Antibody Fv variants against a sigma factor 70 region 4 protein

The starting design was an antibody Fv modelled against helices, loops and a short strand of an RNA polymerase sigma factor 70 region 4 type 2 domain-containing protein.

Target sequence: MLSEQELEQLAALTAYDEYALDEYVFSVLGNEIKITDEEIAAALNALPEDKRNIILLFYFLDLTDREIGKLLSLMRRTVTKRRASTLEKLKKIMERK

Starting design: VH: QVQLQESGPGLVKPSETLSLTCTVSGFSLTSYDGHWVRQAPGKGLEWLGVINPGGGTYYNTPFTSRLTISVDTSKNQFSLKLSSVTAADTAVYYCAREKGYTFDHWGQGTLVTVSS VL: EIVLTQSPDFQSVTPKEKVTITCRASQSVQLYFHWYQQKPDQSPKLLIKHIMILLSGIPSRFSGSGSGTDFTLTINSLEAEDAATYYCQQSTSHPWTFGQGTKLEIK

Co-folded model of the target and the binder:
């Protein structure tokens, strides 16, 4: 089962071999995020874009809920709630594999 | 508390191999990429390369034939070897942790002088 | 390879004045653009990440802006402790690269 710590660990990895990369590219606010884990990439791709963006900004770009709120014009509390519910949805999607 | 510390010989003879170790604490190298950056005296920062926990690497183009970066996650260490050094390799060498596509923590740096 | 070109290379500034440092990228770097501060005999320190996000503990007189290929670091009302060398950096693609640096001194 996916934990928040496991997601943070997978999101922190950015190094590649020049010739042998499974790269899954996501766009958040016009910016590319490269993800190397196939299972997480598939699960993220199954999320609605607005929910996916919060996960990408928090875990992959290392932004706080407050910083995300400023970027998306949302209150911090709203970002926190959406992130928590989206993380639960992401866990459920990954359990079906 | 995240810390990185470089260690290794401060003096290396020309044509020999420069060897450094970065020892980390407060986080696990099983979860974070490690980077090496150097700075020649009075000059700017130069990115050397990166290693992930699985041993995958990417080296800056000028160093692909001379640079080896390795990791031992069980010891929380990653290391750098630069072969066939010259005076141009004299620099302060930093190790750094990557998080969110940034270098959020740096070692203190260690000066390596290449001289006879 | 993405080349970052900073301007100016050097600037001598009176305290309390506004300082602007620019960095131009040879290709678009999107959000993967950051500023580091390095004081004499110290390691670099991450100052601003992702164009405009100040790290915790960084004074609010620092700000970052820009998009695409053109980026700016601004120091409103310079303080003496801000004398340092500033580097821009991109992490859009390997090899990751730094600008050549901008040295600020106090008049």
């Amino acid at each position: 089962m996916l934990s928040e710590q496991e997601l943070e660990q997978l999101a922190a990895l950015t190094a590649y071999d020049e010739y042998a990369l499974d790269e899954y590219v996501f766009s958040v606010l016009g910016n590319e995020i490269k993800i190397t884990d196939e299972e997480i990439a598939a699960a993220l791709n199954a999320l609605p874009e607005d929910k996916r963006n919060i996960i990408l900004l928090f875990y992959f770009l290392d932004l706080t809920d407050r910083e995300i709120g400023k970027l998306l014009s949302l209150m911090r509390r709203t970002v926190t709630k959406r992130r928590a519910s989206t993380l639960e949805k992401l866990k459920k999607i990954m359990e079906r594999k | 508390q995240v810390q990185l510390q470089e260690s290794g010989p401060g003096l290396v003879k020309p044509s020999e191999t420069l060897s450094l170790t970065c020892t980390v604490s407060g986080f696990s190298l099983t979860s974070y990429d490690g980077h090496w950056v150097r700075q020649a005296p009075g000059k700017g920062l130069e990115w050397l390369g990166v290693i992930n926990p699985g041993g995958g690497t990417y080296y800056n183009t000028p160093f692909t034939s001379r640079l080896t970066i390795s990791v031992d996650t069980s010891k929380n260490q990653f290391s750098l070897k630069l072969s066939s050094v010259t005076a141009a390799d004299t620099a302060v060498y930093y190790c750094a942790r990557e998080k969110g596509y940034t270098f959020d923590h740096w070692g203190q740096g260690t000066l390596v002088t290449v001289s006879s | 390879e993405i080349v970052l070109t900073q301007s100016p290379d050097f600037q001598s500034v009176t305290p309390k004045e506004k300082v602007t440092i620019t960095c131009r990228a040879s290709q678009s770097v999107q959000l993967y653009f950051h500023w580091y501060q390095q004081k004499p005999d110290q390691s670099p320190k991450l100052l601003i990440k992702h164009i405009m996000i100040l790290l915790s503990g960084i004074p609010s007189r620092f700000s970052g802006s820009g998009s695409g290929t053109d980026f700016t670091l601004t120091i409103n009302s310079l303080e003496a402790e801000d004398a340092a060398t500033y580097y821009c950096q991109q992490s859009t693609s390997h090899p990751w690269t730094f600008g050549q640096g901008t040295k600020l001194e106090i008049k």

Binder residues carry H: (heavy) or L: (light), and target residues have no prefix. Numbering is sequential along each chain. All structures and outcomes were computed, and none was measured in the laboratory.

Heavy CDRs H1 and H2 lay along the target from Q9 to A15, while CDR-H3 reached T14, L61 and D62. The light chain met the strand at N31 and E32, the surface from L61 to L71, and Y16. This design served as the first lead.

1. H:K99N/L:I53W changed a lysine salt-bridged to D62 and an isoleucine resting against L63 and E67. The candidate came out behind the start in the prediction and could not be placed reliably. Losing the charge pair or crowding in a tryptophan could each have been responsible.

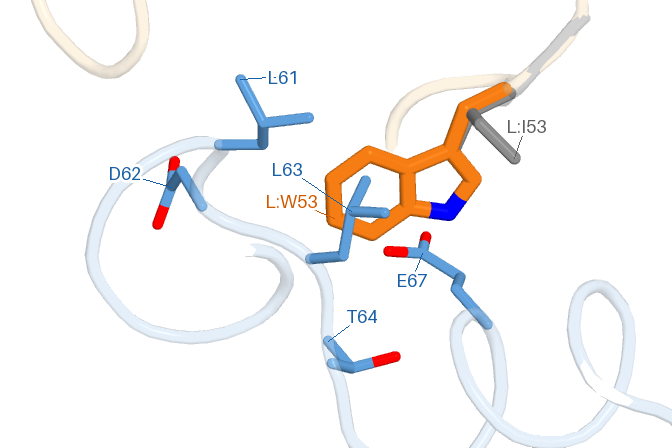
L:I53W overlaid on the earlier pose near L63 and E67, with the old side chain gray, the new one orange and target residues blue. In every panel, a dashed line is a polar contact in that particular model; the description keeps to bonds found in a majority of the models.

2. H:E98D/L:S91A shortened a CDR-H3 glutamate hydrogen-bonded to T14 and replaced a CDR-L3 serine with no consistent target contact. Predicted binding was about the same, and the start remained the lead. The aspartate only grazed T14, suggesting that the hydrogen bond was worth little, unless the alanine offset its loss.

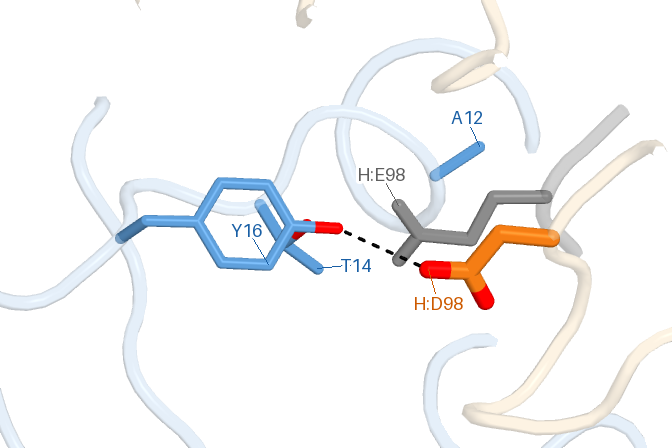
H:E98D with A12, T14 and Y16.

3. H:P53K put lysine in place of the CDR-H2 proline lying against L13. By the score, it was inferior. No dependable pose emerged, but a flexible, charged side chain probably suited this nonpolar spot less well than a compact ring.

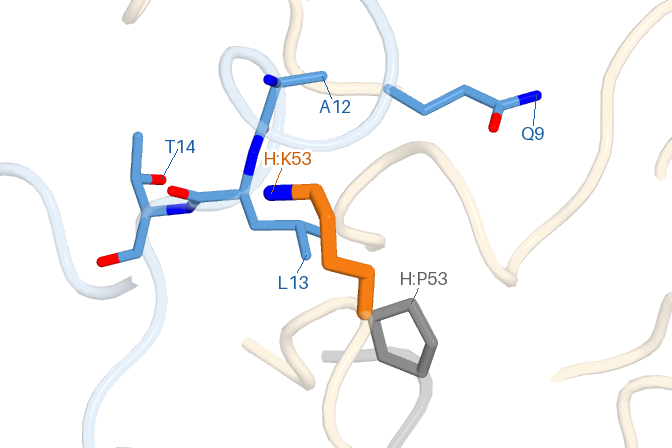
H:P53K overlaid on the earlier pose beside A12 and L13.

4. L:Y32D replaced a CDR-L1 tyrosine that hydrogen-bonded to the E32 backbone and packed against E32 and L61. Predicted binding was weaker, with the placement uncertain. The likely costs were lost aromatic packing and a negative charge beside the acidic E32.

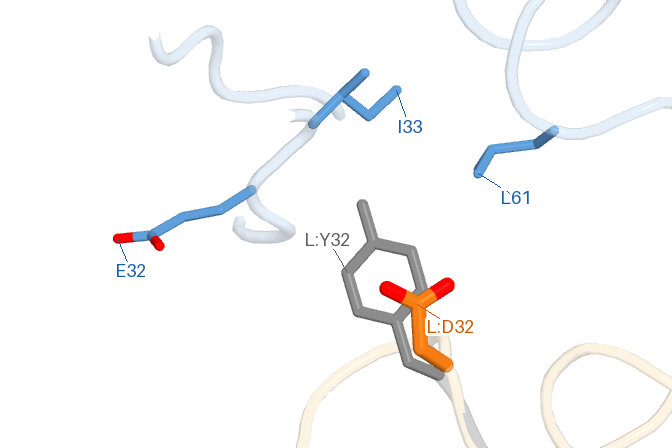
L:Y32D superimposed on the earlier pose, with E32, I33 and L61.

5. H:G100F added a ring at a CDR-H3 glycine that only brushed F60, L61 and D62. The prediction put this candidate behind and gave it no convincing pose. The loop may have lacked room for phenylalanine or needed glycine's backbone freedom.

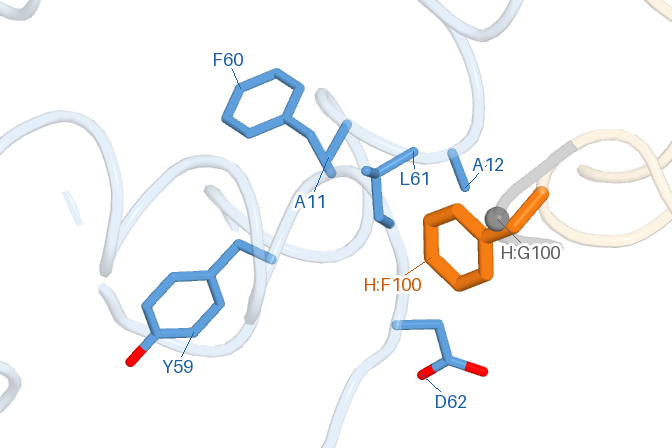
H:G100F with F60, L61 and D62.

6. H:D33S changed a CDR-H1 aspartate that packed against L13 and A15 and hydrogen-bonded to T14 and the backbone of T14 and A15. It came out ahead in the prediction and became the current lead. Serine scarcely touched A12 and Y16, but H:N52 now packed against Y16 and H:E98 traded T14 for a hydrogen bond to Y16, while H:V50 left A15. Burying the aspartate's charge may have cost more than its hydrogen bonds returned.

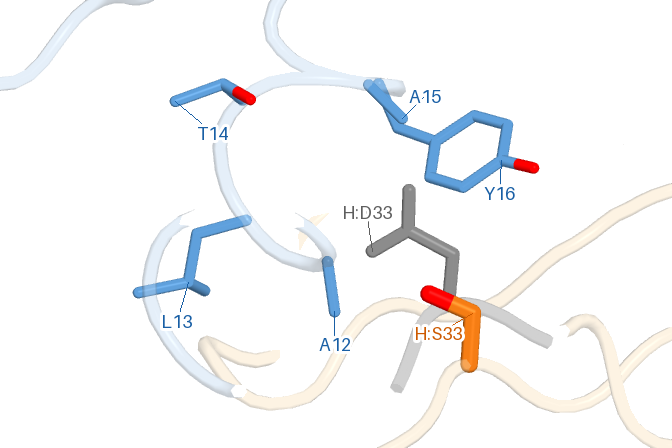
H:D33S beside the stretch from A12 to Y16.

7. L:T92Y enlarged a CDR-L3 threonine that had no lasting contact with the target. Predicted binding was stronger, and the change was kept alongside H:D33S. The tyrosine hydrogen-bonded to E32, L:Q30 gained packing on E32 and L:L31 on L61, and L:Y32 lost contact with N31. The longer side chain plausibly helped settle the light chain against the strand.

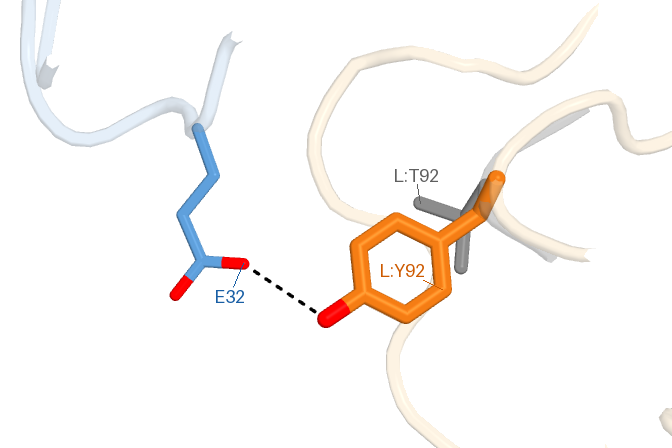
L:T92Y with E32.

8. H:G54R/L:W96L changed a CDR-H2 glycine that skimmed L13 and a CDR-L3 tryptophan without a regular target contact. The pair was superior by the score, so both joined the current lead. The arginine lay against L13 and formed a salt bridge with D17, the leucine made no stable contact, and L:Y92 lost its bond to E32. Arginine's long stem and positive tip seem suited to a leucine near an acid, though neither change was tested alone.

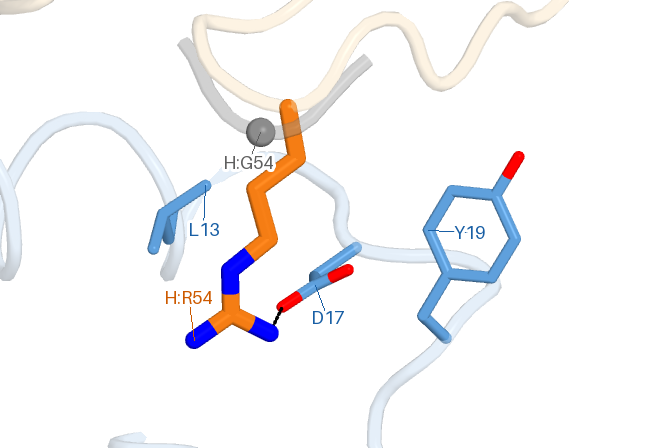
H:G54R with L13, D17 and Y19.

9. L:L31G removed the side chain of a CDR-L1 leucine that packed against N31 and L61 and bonded to N31 through its backbone. Against the current lead, predicted binding weakened. The backbone bond survived, but the packing went, L:Y32 also left L61, and the L:K49 salt bridge moved from D62 to E67. Reduced cover over the hydrophobic L61 was a likely cause.

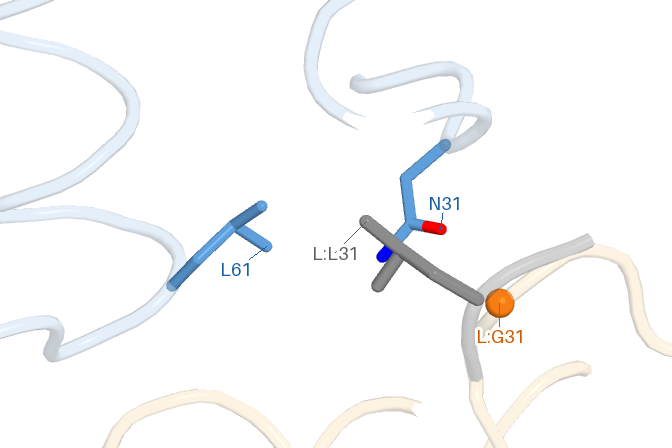
L:L31G with N31 and L61.

10. H:N52T/L:Q30V replaced an asparagine touching L13 and a glutamine that lay against N31 and E32 and bonded to the E32 backbone. This candidate fell far behind in the prediction, with no trustworthy pose. Valine cannot make a side-chain hydrogen bond, which may have loosened the hold on the strand, but the threonine could also have contributed.

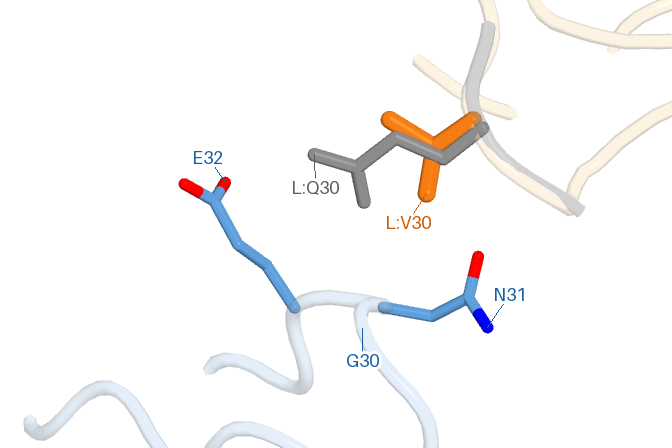
L:Q30V overlaid on the earlier pose near G30, N31 and E32.

11. L:Q30Y/L:L31F put aromatic rings in place of that same glutamine and the leucine touching N31 and L61. Predicted binding was far weaker. The Fv sat differently, with the tyrosine against F60 and D62 and the phenylalanine against I40, Y59 and F60. The rings together probably did not fit the original seat along the strand.

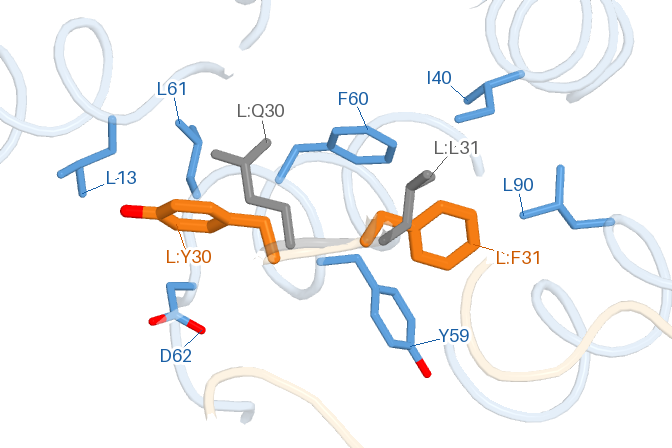
L:Q30Y/L:L31F near I40, Y59, F60 and D62, with the old binder overlaid on the new pose.

12. H:G100M/L:K49R changed the glycine lightly touching F60, L61 and D62, and a framework lysine that held D62 by a salt bridge and a hydrogen bond to its backbone. The result was greatly inferior by the score, and its pose was unresolved. As in candidate 5, bulk at H:G100 may have been the trouble, although arginine could also have disturbed the fit at D62.

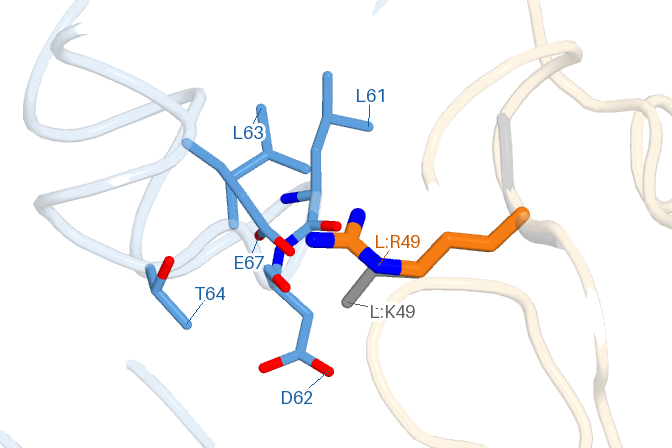
L:K49R superimposed on the earlier pose, with D62, L63 and E67.

13. H:Y101S cut back the CDR-H3 tyrosine resting on L61. It came out behind in the prediction. Serine found no consistent partner, the pose shifted and L:I53 lost L63, suggesting that the ring both covered L61 and steadied the Fv.

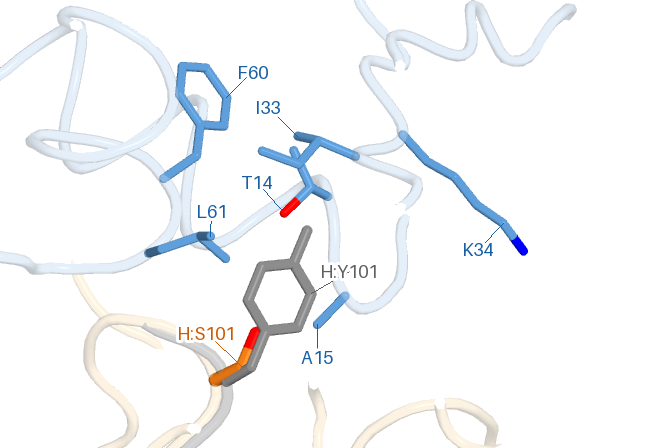
H:Y101S with T14, F60 and L61.

14. H:P53W/H:Y101V replaced the proline, which now touched A12 and L13, and the same tyrosine on L61. Predicted binding was weaker than for the current lead. Tryptophan packed against Q9 and L13 and bonded to the Q9 backbone, whereas valine lost L61. That loss may have outweighed the new contacts, consistent with candidate 13, but the tryptophan's own effect was not isolated.

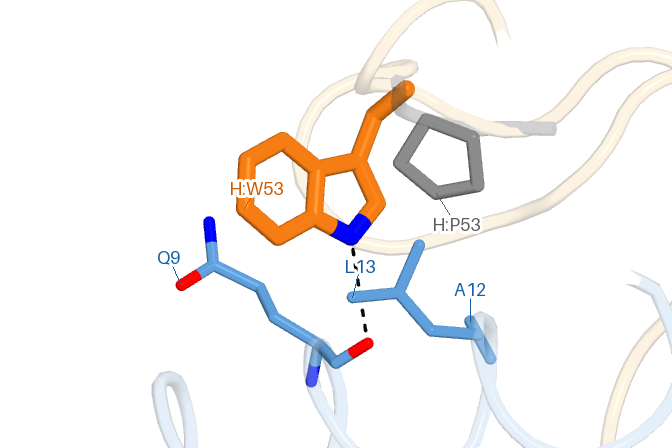
H:P53W with Q9, A12 and L13.

15. H:E98D, made alone this time, shortened a glutamate that no longer had a steady target contact. The score placed it below the current lead. Aspartate made no such contact either, yet the pose shifted, H:P53 left A12 and H:R54 lost its salt bridge to D17. The effect was probably indirect and, given candidate 2, dependent on the surrounding sequence.

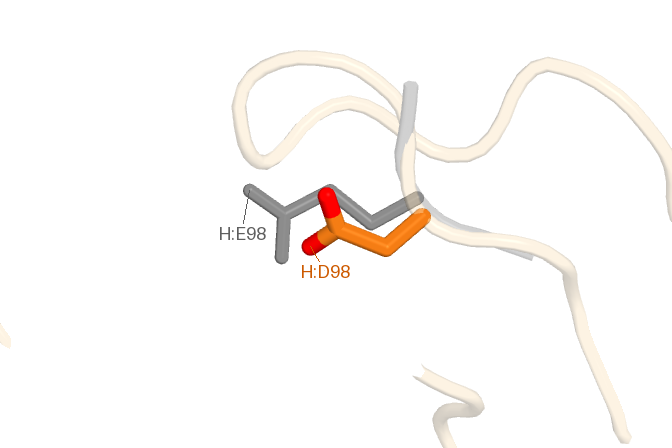
H:E98D, with the old binder overlaid on the new pose and no target residue near enough to draw.

16. L:L31Y substituted tyrosine for the leucine packed against N31 and L61. Predicted binding was much weaker. The tyrosine kept that packing and the backbone bond to N31, so the contacts did not explain the drop.

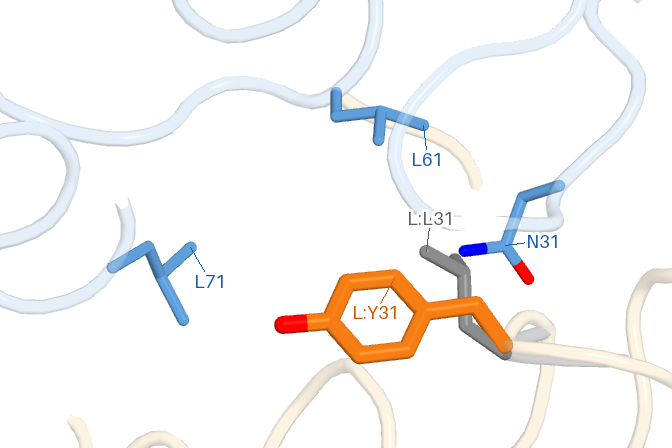
L:L31Y with N31, L61 and L71.

17. H:P53L/H:Y58F changed the proline on A12 and L13 and a CDR-H2 tyrosine with no persistent target contact. In the prediction, the pair came out far behind. The Fv adopted another pose, with leucine just grazing L21 and phenylalanine still unengaged. Proline may have been holding the loop in shape, though a role for H:Y58F could not be excluded.

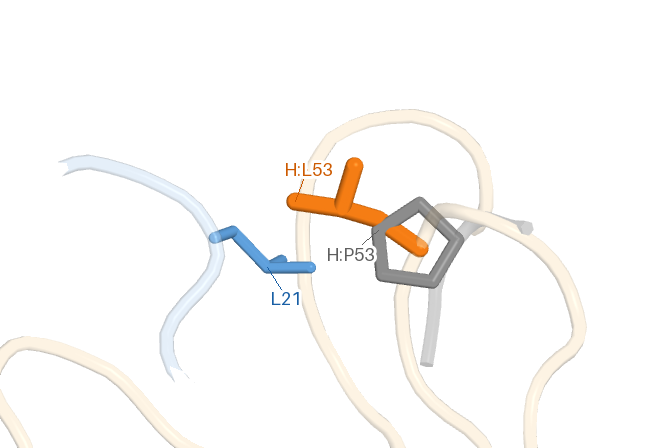
H:P53L near L21, with the old binder superimposed on the new pose.

The best design overall was candidate 8, carrying H:D33S/H:G54R/L:T92Y/L:W96L. Its predicted binding was far stronger than the start's, and its interface was modelled with moderate confidence.

Final design: VH: QVQLQESGPGLVKPSETLSLTCTVSGFSLTSYSGHWVRQAPGKGLEWLGVINPRGGTYYNTPFTSRLTISVDTSKNQFSLKLSSVTAADTAVYYCAREKGYTFDHWGQGTLVTVSS VL: EIVLTQSPDFQSVTPKEKVTITCRASQSVQLYFHWYQQKPDQSPKLLIKHIMILLSGIPSRFSGSGSGTDFTLTINSLEAEDAATYYCQQSYSHPLTFGQGTKLEIK

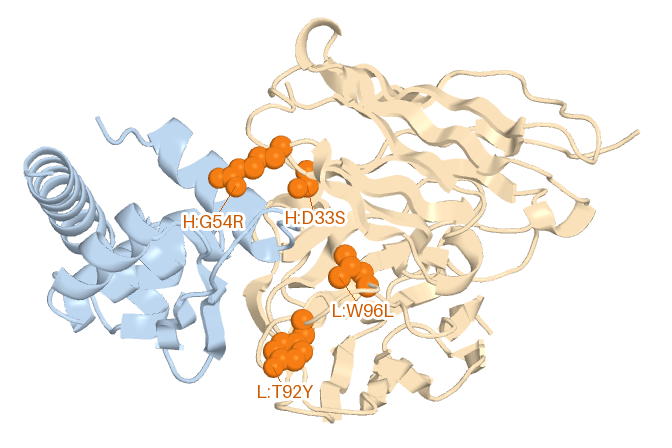
The final complex, with the target pale blue, the binder pale orange and the side chains changed from the start as orange spheres.

Against this target, the predictions favored hydrophobic cover over L61 from H:Y101, L:Y32 and L:L31, where leucine did better than either glycine or an aromatic ring. The leading designs kept lysines at H:K99 and L:K49 against D62, isoleucine at L:I53 against L63 and E67, and hydrogen-bonding side chains at L:Q30 and L:Y32 for the E32 backbone. Several of these positions were varied only in pairs, so their individual needs remained uncertain.

Near A12 and L13, the predictions preferred a small neutral residue at H:S33 and proline at H:P53. They also favored tyrosine at L:Y92 and, at least together with L:W96L, an arginine at H:R54 reaching D17. They argued against acids at H:S33 or L:Y32, bulk at H:G100, loss of the H:Y101 ring, and shortening H:E98 in the final design.